# Changing an antibody Fv against an archaeal sliding clamp

## Sequences and site

The target was DNA polymerase sliding clamp 1 (pcn1) from Pyrobaculum aerophilum: MAKQVLTYIDAKEFAYIIDSISVLVEEANFLIRNDGLYLRALDVSRTAMVDLAIPKESFEEFPEVEELRFGLNFKELKKLLRRVKKGDKISMEFEEGRVRIKLIGKSVRSIVVPSIEVVGEELPTPKVVYTAMVKAASDVLATAVKDADAVADEVKFEASEEALIISASSDKGEVEVKLDKNSELVYEFDVKEPASARFSLEYLVDITSKTSKISDIVTIELATAKPIYLSFDIPAGGKISYFIAPRVE

The starting binder was an antibody Fv: VH: QVQLQQSGPGLVKPSQTLSLTCAISGDSVSSNSAAWNWIRQSPSRGLEWLGRTYYRSKWYNDYAESVKSRITINPDTSKNQFSLQLNSVTPEDTAVYYCARDEGSQASMEQYFGTGAFDIWGQGTMVTVSS VL: DIQMTQSPSSLSASVGDRVTITCRTSQSISSYLNWYQQKPGKAPKLLIYAASSLQSGVPSRFSGSGSGTDFTLTISSLQPEDFATYYCQQSYTFGQGTKVEIK

Predicted starting complex, target first:
């Protein structure tokens, strides 16, 4: 059998990716196909979905397989990844019932973790037709949702032909952040139809905080009373993205 | 195997409150993969969804716009049941009322995956609204 | 608001016939549509979910197809126990039903 090894040249970037996924879930299935690494998972409350796709070209080594599926618990993996140093690579060697994970730098450190069974259906792509798209600086979104969290437990996104407005209100106060389409922090703005929806802040602060360490740019897509789509390009290639269900009633 | 058993009176006077209960066996009303619905059927309106209750970190309700001002659906975790209350009924509310489960498909993000199927139904309760 | 229209509203067929029922939606919002069978005095029974997936315990003579706004339920060889009313459903909306009568 061919050796089943995956090597990612930037272990620190990989650690940020794992941190970003772990906002929603403690464990999940990874799927290796002949063209890339994939993951989809719902949080326990089923209000948010994370979607990871990294093409094989982003890896220094990539297995020659039709399909390999493995589940990992992120608690132990994150402990290892907290000690990643600049310039380290990370490799994963897949064996029956276990994964050997190596940090490759001045020395090689490794752990072996079990491949676990994560129960769940394969998740399809959500069926949403978006009417508004804004591409902006990711730290602006992170700051806006953090400000909203200080005053409320939900946030409103309103896209018009002129601006994206992010707002929250409660008896503690009010916050409004306006991203004008002509702002230097807005890189693309395409609103075919105005959109308005409200979302829980439960995950948004951590999602935007973690992913801003991966990408300086966020793509935000909205439609009235539909899930928000947040997409972040990975510098080495690929994408991590999120759907968050709107608040209803 | 999951079963839904309905109970409640079959005759209600106009302007009063219709109250029905659905008992669940083989599943939990607080299941994080299910939602618990009320659907009614009449010759004039056909099958009509009324609302649901479900647990995802906290309790949620969704109600059909046509009855939103008059309807309440409540879970009871201690009895593993959920109820329907429909206030201020008229003869137009005469129907067979069903409780139904939708599994893993219509709560939160799952509704955007597109199945939305009602896979388990109660036996039905004929409710007549008449003076 | 999504409206769903089934065709035909009723039909008569013989045992062994191939029966086709269509469901048309007013908007294309999802490829997923569900089909139910209801016999007199009984609750609806799920037959097909997600347009084409057969529910557990349902005979293989039932099949579903379609996408967009047009969906079809097919019974390849009608049996005596198949006379019933059939409903399509998407999201919280049901079609008006199609009554299938023997003979």
């Amino acid at each position: 059998m061919a050796k089943q090894v995956l090597t990612y040249i930037d272990a620190k970037e990989f650690a940020y990716i794992i941190d970003s996924i772990s906002v929603l879930v403690e464990e999940a299935n990874f799927l290796i196909r002949n063209d890339g690494l994939y993951l989809r998972a719902l949080d326990v409350s089923r209000t948010a979905m994370v979607d990871l796709a990294i093409p094989k070209e982003s890896f220094e080594e990539f297995p020659e397989v039709e399909e390999l599926r493995f589940g990992l618990n992120f608690k132990e993996l994150k402990k290892l990844l907290r000690r990643v140093k600049k310039g380290d690579k990370i490799s994963m060697e897949f064996e029956e019932g276990r994964v050997r994970i190596k940090l490759i730098g001045k020395s090689v450190r490794s752990i072996v973790v079990p491949s676990i069974e994560v129960v769940g259906e394969e998740l399809p792509t959500p069926k949403v037709v978006y009417t508004a798209m804004v591409k902006a600086a990711s730290d602006v979104l992170a700051t806006a949702v953090k400000d909203a969290d200080a005053v409320a437990d939900e946030v409103k996104f309103e896209a018009s032909e002129e601006a994206l407005i992010i707002s929250a209100s409660s008896d503690k106060g009010e916050v409004e952040v306006k991203l004008d389409k002509n702002s230097e922090l807005v890189y693309e703005f395409d609103v075919k139809e105005p959109a308005s929806a409200r979302f829980s802040l439960e995950y948004l602060v951590d999602i935007t905080s973690k992913t801003s360490k991966i990408s300086d740019i966020v793509t935000i897509e909205l439609a009235t009373a539909k899930p928000i789509y947040l997409s972040f390009d990975i510098p080495a290639g690929g994408k991590i993205s999120y759907f968050i269900a709107p608040r209803v009633e | 195997q999951v079963q839904l058993q309905q109970s409640g009176p079959g005759l209600v006077k106009p302007s009063q409150t219709l109250s029905l209960t659905c008992a669940i066996s083989g599943d939990s009303v607080s299941s994080n993969s299910a939602a618990w619905n009320w659907i009614r059927q009449s010759p004039s309106r056909g099958l009509e969804w009324l609302g649901r209750t479900y647990y995802r970190s906290k309790w949620y309700n969704d109600y059909a716009e046509s009855v939103k001002s008059r309807i309440t659906i409540n879970p009871d975790t201690s009895k593993n049941q959920f109820s329907l209350q429909l206030n201020s009924v008229t003869p137009e509310d005469t129907a067979v009322y069903y409780c139904a489960r939708d599994e893993g498909s219509q709560a939160s993000m799952e509704q955007y995956f597109g199945t939305g199927a009602f896979d388990i139904w109660g036996q039905g309760t004929m409710v007549t609204v008449s003076s | 608001d999504i409206q769903m229209t089934q065709s035909p509203s009723s039909l008569s067929a013989s045992v062994g016939d191939r029966v086709t029922i269509t469901c048309r939606t007013s908007q294309s919002i999802s490829s997923y549509l569900n089909w139910y069978q209801q016999k007199p005095g009984k609750a609806p029974k799920l037959l097909i979910y997600a347009a084409s997936s057969l529910q557990s315990g349902v005979p293989s003579r039932f099949s579903g197809s379609g996408s967009g706004t047009d969906f079809t339920l097919t019974i390849s060889s009608l049996q005596p126990e198949d006379f019933a009313t059939y409903y399509c459903q998407q999201s919280y909306t049901f079609g008006q039903g199609t009554k299938v009568e023997i003979k």

HC and LC mark the binder's heavy and light chains, and numbering is sequential along each chain. The target site combined hydrophobic strand residues (Leu42, Met49, Phe243, Ile244) with loops carrying prolines and charged residues (Arg46, Glu121, Glu122, Lys226).

All complexes were modeled, and all binding outcomes were predicted from them rather than measured. Each candidate was built on and compared with the template, the best design so far.

## Candidate 1: HC Glu103Tyr and HC Gln111Asp

The binder with these changes was predicted to be as poor a hit as the starting design. Both lay in CDR-H3, where one removed a negative charge and the other added one. Neither design could be placed reliably on the target, and the changes were dropped.

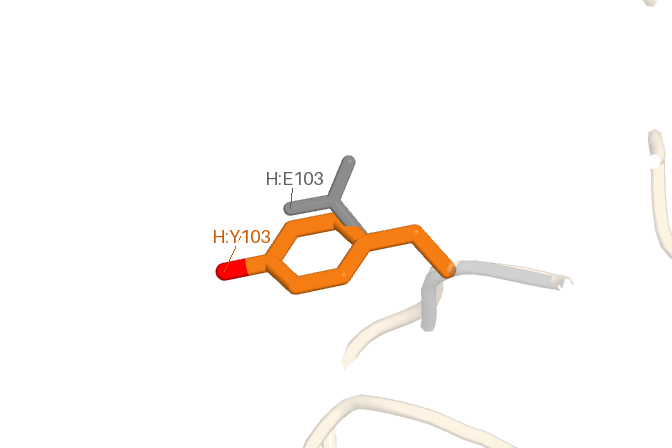
HC Glu103Tyr is shown with the old side chain gray and the new orange, and no target residue (otherwise blue) near enough to draw. Only one of the repeated predictions is pictured each time, with dashes for its possible hydrogen bonds; the description keeps to bonds found in a majority of the models.

## Candidate 2: HC Gln111Asp and LC Ser91Tyr

With this pair, the binder was expected to bind just as poorly as the template. Adding an aromatic ring in CDR-L3 alongside the aspartate left the binding orientation unresolved, so the starting design stayed.

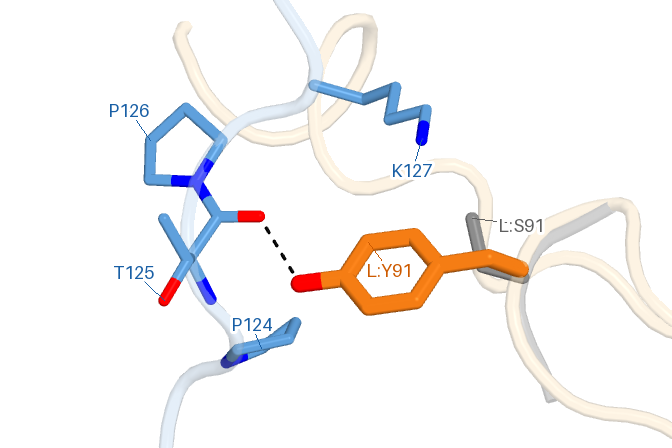
LC Ser91Tyr is shown with target Pro124, Thr125, Pro126 and Lys127.

## Candidate 3: HC Gln111Asp and HC Tyr112Trp

Predicted binding by this variant resembled that of the template. Enlarging the CDR-H3 aromatic beside the aspartate gave no dependable complex, and neither change was kept.

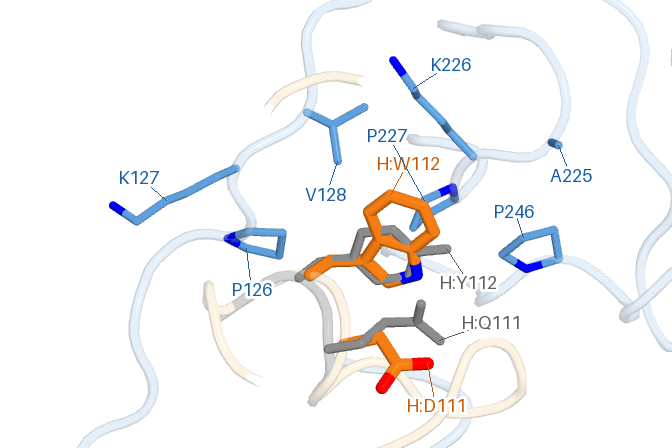
HC Tyr112Trp and HC Gln111Asp are shown with target residues including Val128, Lys226, Pro227 and Pro246.

## Candidate 4: HC Gln111Asp and LC Ser28Arg

This form was predicted to grip the target slightly more tightly, and it became the template. It gained a negative charge in CDR-H3 and a positive one in CDR-L1. Its placement remained uncertain, so no contact explained the gain.

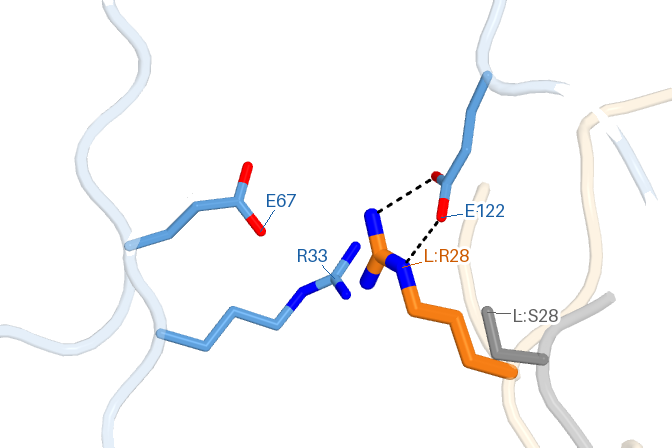
LC Ser28Arg is shown with target Arg33, Glu67 and Glu122.

## Candidate 5: LC Arg28Ser and LC Ser31Arg

The binder with these changes was a slightly weaker predicted hit and was set aside. The arginine moved along CDR-L1 without altering net charge, which suggested that its location mattered, although neither complex was trustworthy enough to show why.

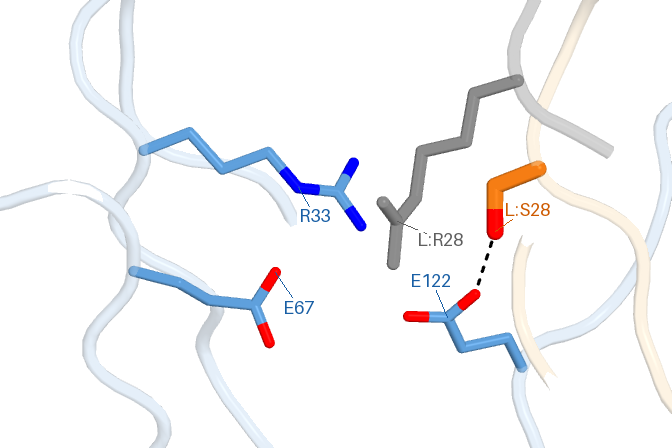
LC Arg28Ser is shown with target Arg33, Glu67 and Glu122.

## Candidate 6: HC Gly114Asp, HC Thr115Ser and LC Arg28Ser

With these changes, the binder was computed to bind more loosely, and the template stayed. CDR-H3 traded a flexible glycine for an acid and lost a methyl group, while CDR-L1 lost its arginine. Without a settled orientation, there were no contacts to account for the decline.

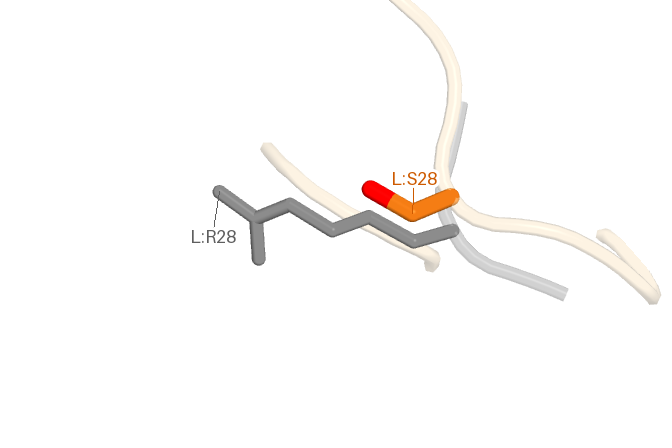
LC Arg28Ser is shown with no target residue within drawing range.

## Candidate 7: HC Gln106Gly

Predicted binding by the HC Gln106Gly variant far surpassed that of the template. The binder now took a well-defined position, with this CDR-H3 glycine grazing target Ala245, Pro246 and Val248.

Such light contact suggested that the benefit came from removing glutamine, whose long polar side chain may have fitted poorly against this nonpolar patch. The change was carried forward.

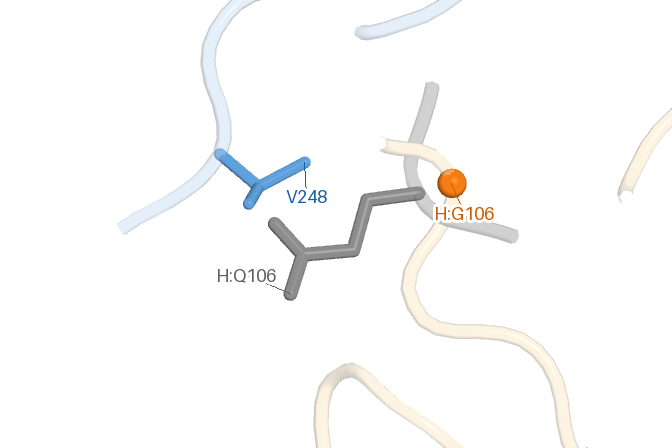
HC Gln106Gly is shown with target Val248.

## Candidate 8: HC Thr115Val

The HC Thr115Val form was predicted to grip more tightly and became the template. Neither residue at this CDR-H3 position made lasting contact with the target. Elsewhere, LC Arg28 no longer sat near the like-charged target Arg33, and LC Ser30 lost its packing against target Pro124.

Replacing a hydroxyl with a methyl may have adjusted the loop and indirectly eased that repulsion, but the contacts did not establish a cause.

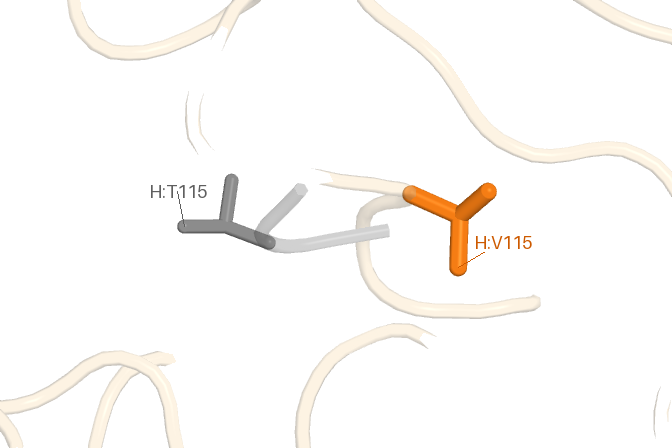
HC Thr115Val is shown with no target residue close enough to draw.

## Candidate 9: HC Gly106Gln, HC Val115Tyr and LC Arg28Ser

The binder with these changes was a far weaker predicted hit and was discarded. In the template, LC Arg28 had lain against target Glu122 and formed a salt bridge with it, though close to the positive target Arg69. The candidate had no reliable placement at all. The restored glutamine was a plausible cause, but it was not tested alone here.

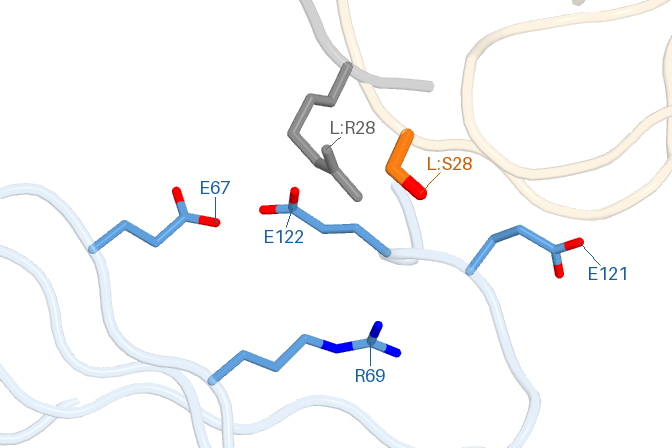
LC Arg28Ser is shown with target Glu67, Arg69, Glu121 and Glu122.

## Candidate 10: HC Gly106Pro

With HC Gly106Pro, the binder was expected to bind more tightly. Where glycine had only brushed the surface, proline packed against target Val248. Its compact ring probably supplied hydrophobic contact without glutamine's length or polarity, and may also have stiffened CDR-H3. This became the template.

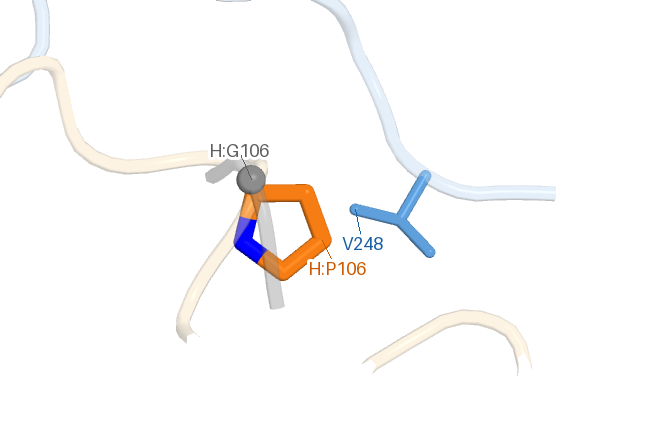
HC Gly106Pro is shown with target Val248.

## Candidate 11: HC Pro106Gln, HC Gly116Asp and LC Arg28Ser

Predicted binding by this variant trailed far behind that of the template, which was retained. HC Pro106 had rested on target Val248 and LC Arg28 on target Glu122, while HC Gly116 had no persistent partner. Afterward the complex was no longer well defined, again consistent with glutamine being unsuitable at HC 106.

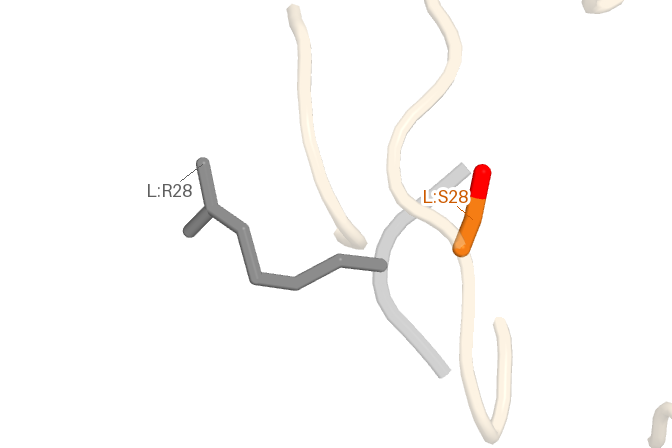
LC Arg28Ser is shown with no target residue near enough to include.

## Candidate 12: LC Ile29Ala

The LC Ile29Ala form was predicted to grip about as tightly as the template. Shortening this CDR-L1 side chain removed a marginal contact with target Glu122. Meanwhile, target Glu121 gained a salt bridge with LC Arg28 and hydrogen bonds with LC Ser30 and the LC Gly68 backbone.

Exposed polar contacts compete with water, which may explain why these brought no net gain. The change was not kept.

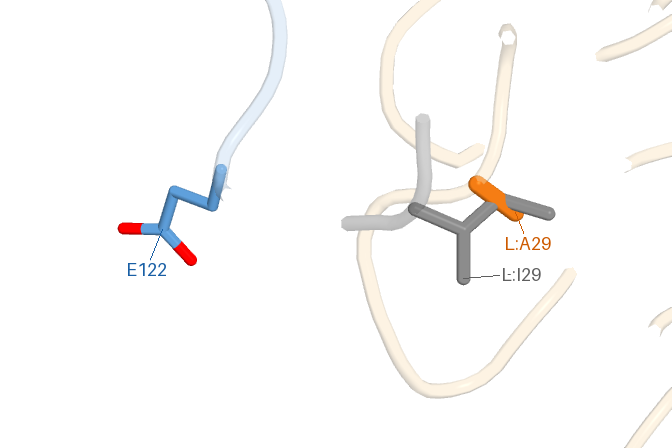
LC Ile29Ala is shown with target Glu122.

## Candidate 13: HC Pro106Gln, HC Val115Arg and LC Arg28Ser

The binder with these changes was predicted to be a far weaker hit, so the template stayed. The side chains that had met target Val248 and Glu122 were replaced, HC 115 became charged, and no dependable orientation remained. The individual effects could not be separated.

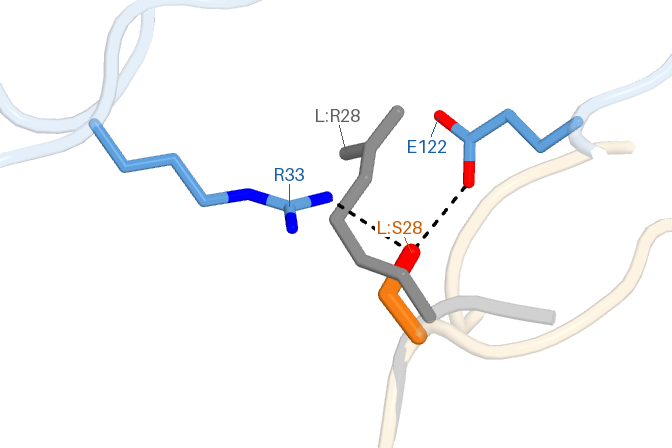
LC Arg28Ser is shown with target Arg33 and Glu122.

## Candidate 14: HC Gly116Asp, LC Arg28Ser and LC Ala50Tyr

With this set, the binder was computed to bind slightly more loosely and was not adopted. HC 116 in CDR-H3 and LC 50 in CDR-L2 had no stable target contact before or after. LC Ser28 only skimmed target Glu121 and Glu122, whereas arginine had packed against Glu122. LC Ser67 gained a hydrogen bond to target Glu121, and HC Tyr112 lost its packing against target Lys226.

This candidate shared HC Gly116Asp and LC Arg28Ser with candidate 11 but kept HC Pro106, which pointed to glutamine as the main cause of that much larger loss.

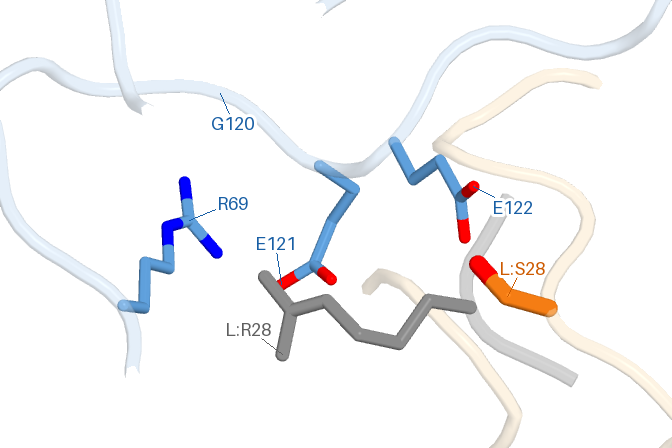
LC Arg28Ser is shown with target Arg69, Gly120, Glu121 and Glu122.

## Candidate 15: HC Pro106Gln, HC Val115Pro and LC Arg28Ser

Modeled binding by this variant fell far short of the template's, and it was dropped. The defined complex, with its packing against target Val248 and Glu122, gave way to an uncertain one. Proline may have strained the loop, but tyrosine and arginine at HC 115 had fared similarly, implicating the shared changes.

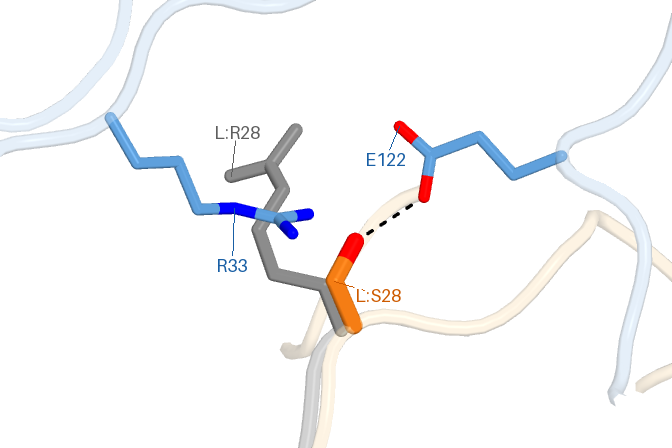
LC Arg28Ser is shown with target Arg33 and Glu122.

## The resulting design

Candidate 10 was the best overall, with far better predicted binding than the start. It carried HC Gln106Pro, HC Gln111Asp, HC Thr115Val and LC Ser28Arg.

Its sequence was: VH: QVQLQQSGPGLVKPSQTLSLTCAISGDSVSSNSAAWNWIRQSPSRGLEWLGRTYYRSKWYNDYAESVKSRITINPDTSKNQFSLQLNSVTPEDTAVYYCARDEGSPASMEDYFGVGAFDIWGQGTMVTVSS VL: DIQMTQSPSSLSASVGDRVTITCRTSQRISSYLNWYQQKPGKAPKLLIYAASSLQSGVPSRFSGSGSGTDFTLTISSLQPEDFATYYCQQSYTFGQGTKVEIK

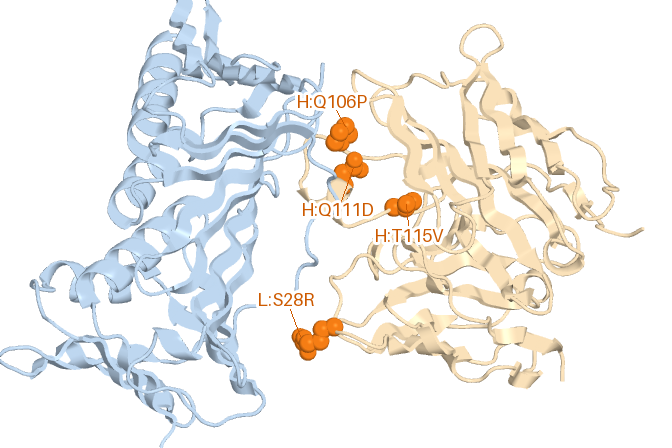
The whole complex is shown with the target pale blue, the binder pale orange and the changed side chains as orange spheres.

## What this target wanted from a binder

In the model, CDR-H3 carried the interface. HC Met109 nestled among target residues including Leu42, Ala48, Pro227, Phe243 and Ile244. HC Phe113 covered target Met49, Leu123, Pro124 and Pro126, and HC Tyr112 lay against target Val128, Lys226, Pro227 and Pro246. Backbone hydrogen bonds tied HC Met109 to target Arg46 and HC Tyr112 to target Lys127.

Around this core, salt bridges joined HC Glu110 to target Arg46 and HC Lys58 to target Glu193, while HC Tyr54 and HC Tyr60 hydrogen-bonded to target Lys226 and the Thr224 backbone, respectively. The case for keeping this hydrophobic center and polar rim rested on the structure, since none of these residues was changed alone.

The predictions most clearly favored a compact residue at HC 106, with proline ahead of glycine and glutamine to be avoided. They also favored valine over threonine at HC 115 and, more tentatively, arginine at LC 28. HC Asp111 was carried along without evidence of its own benefit, and extra polar contacts to target Glu121 brought no predicted net gain.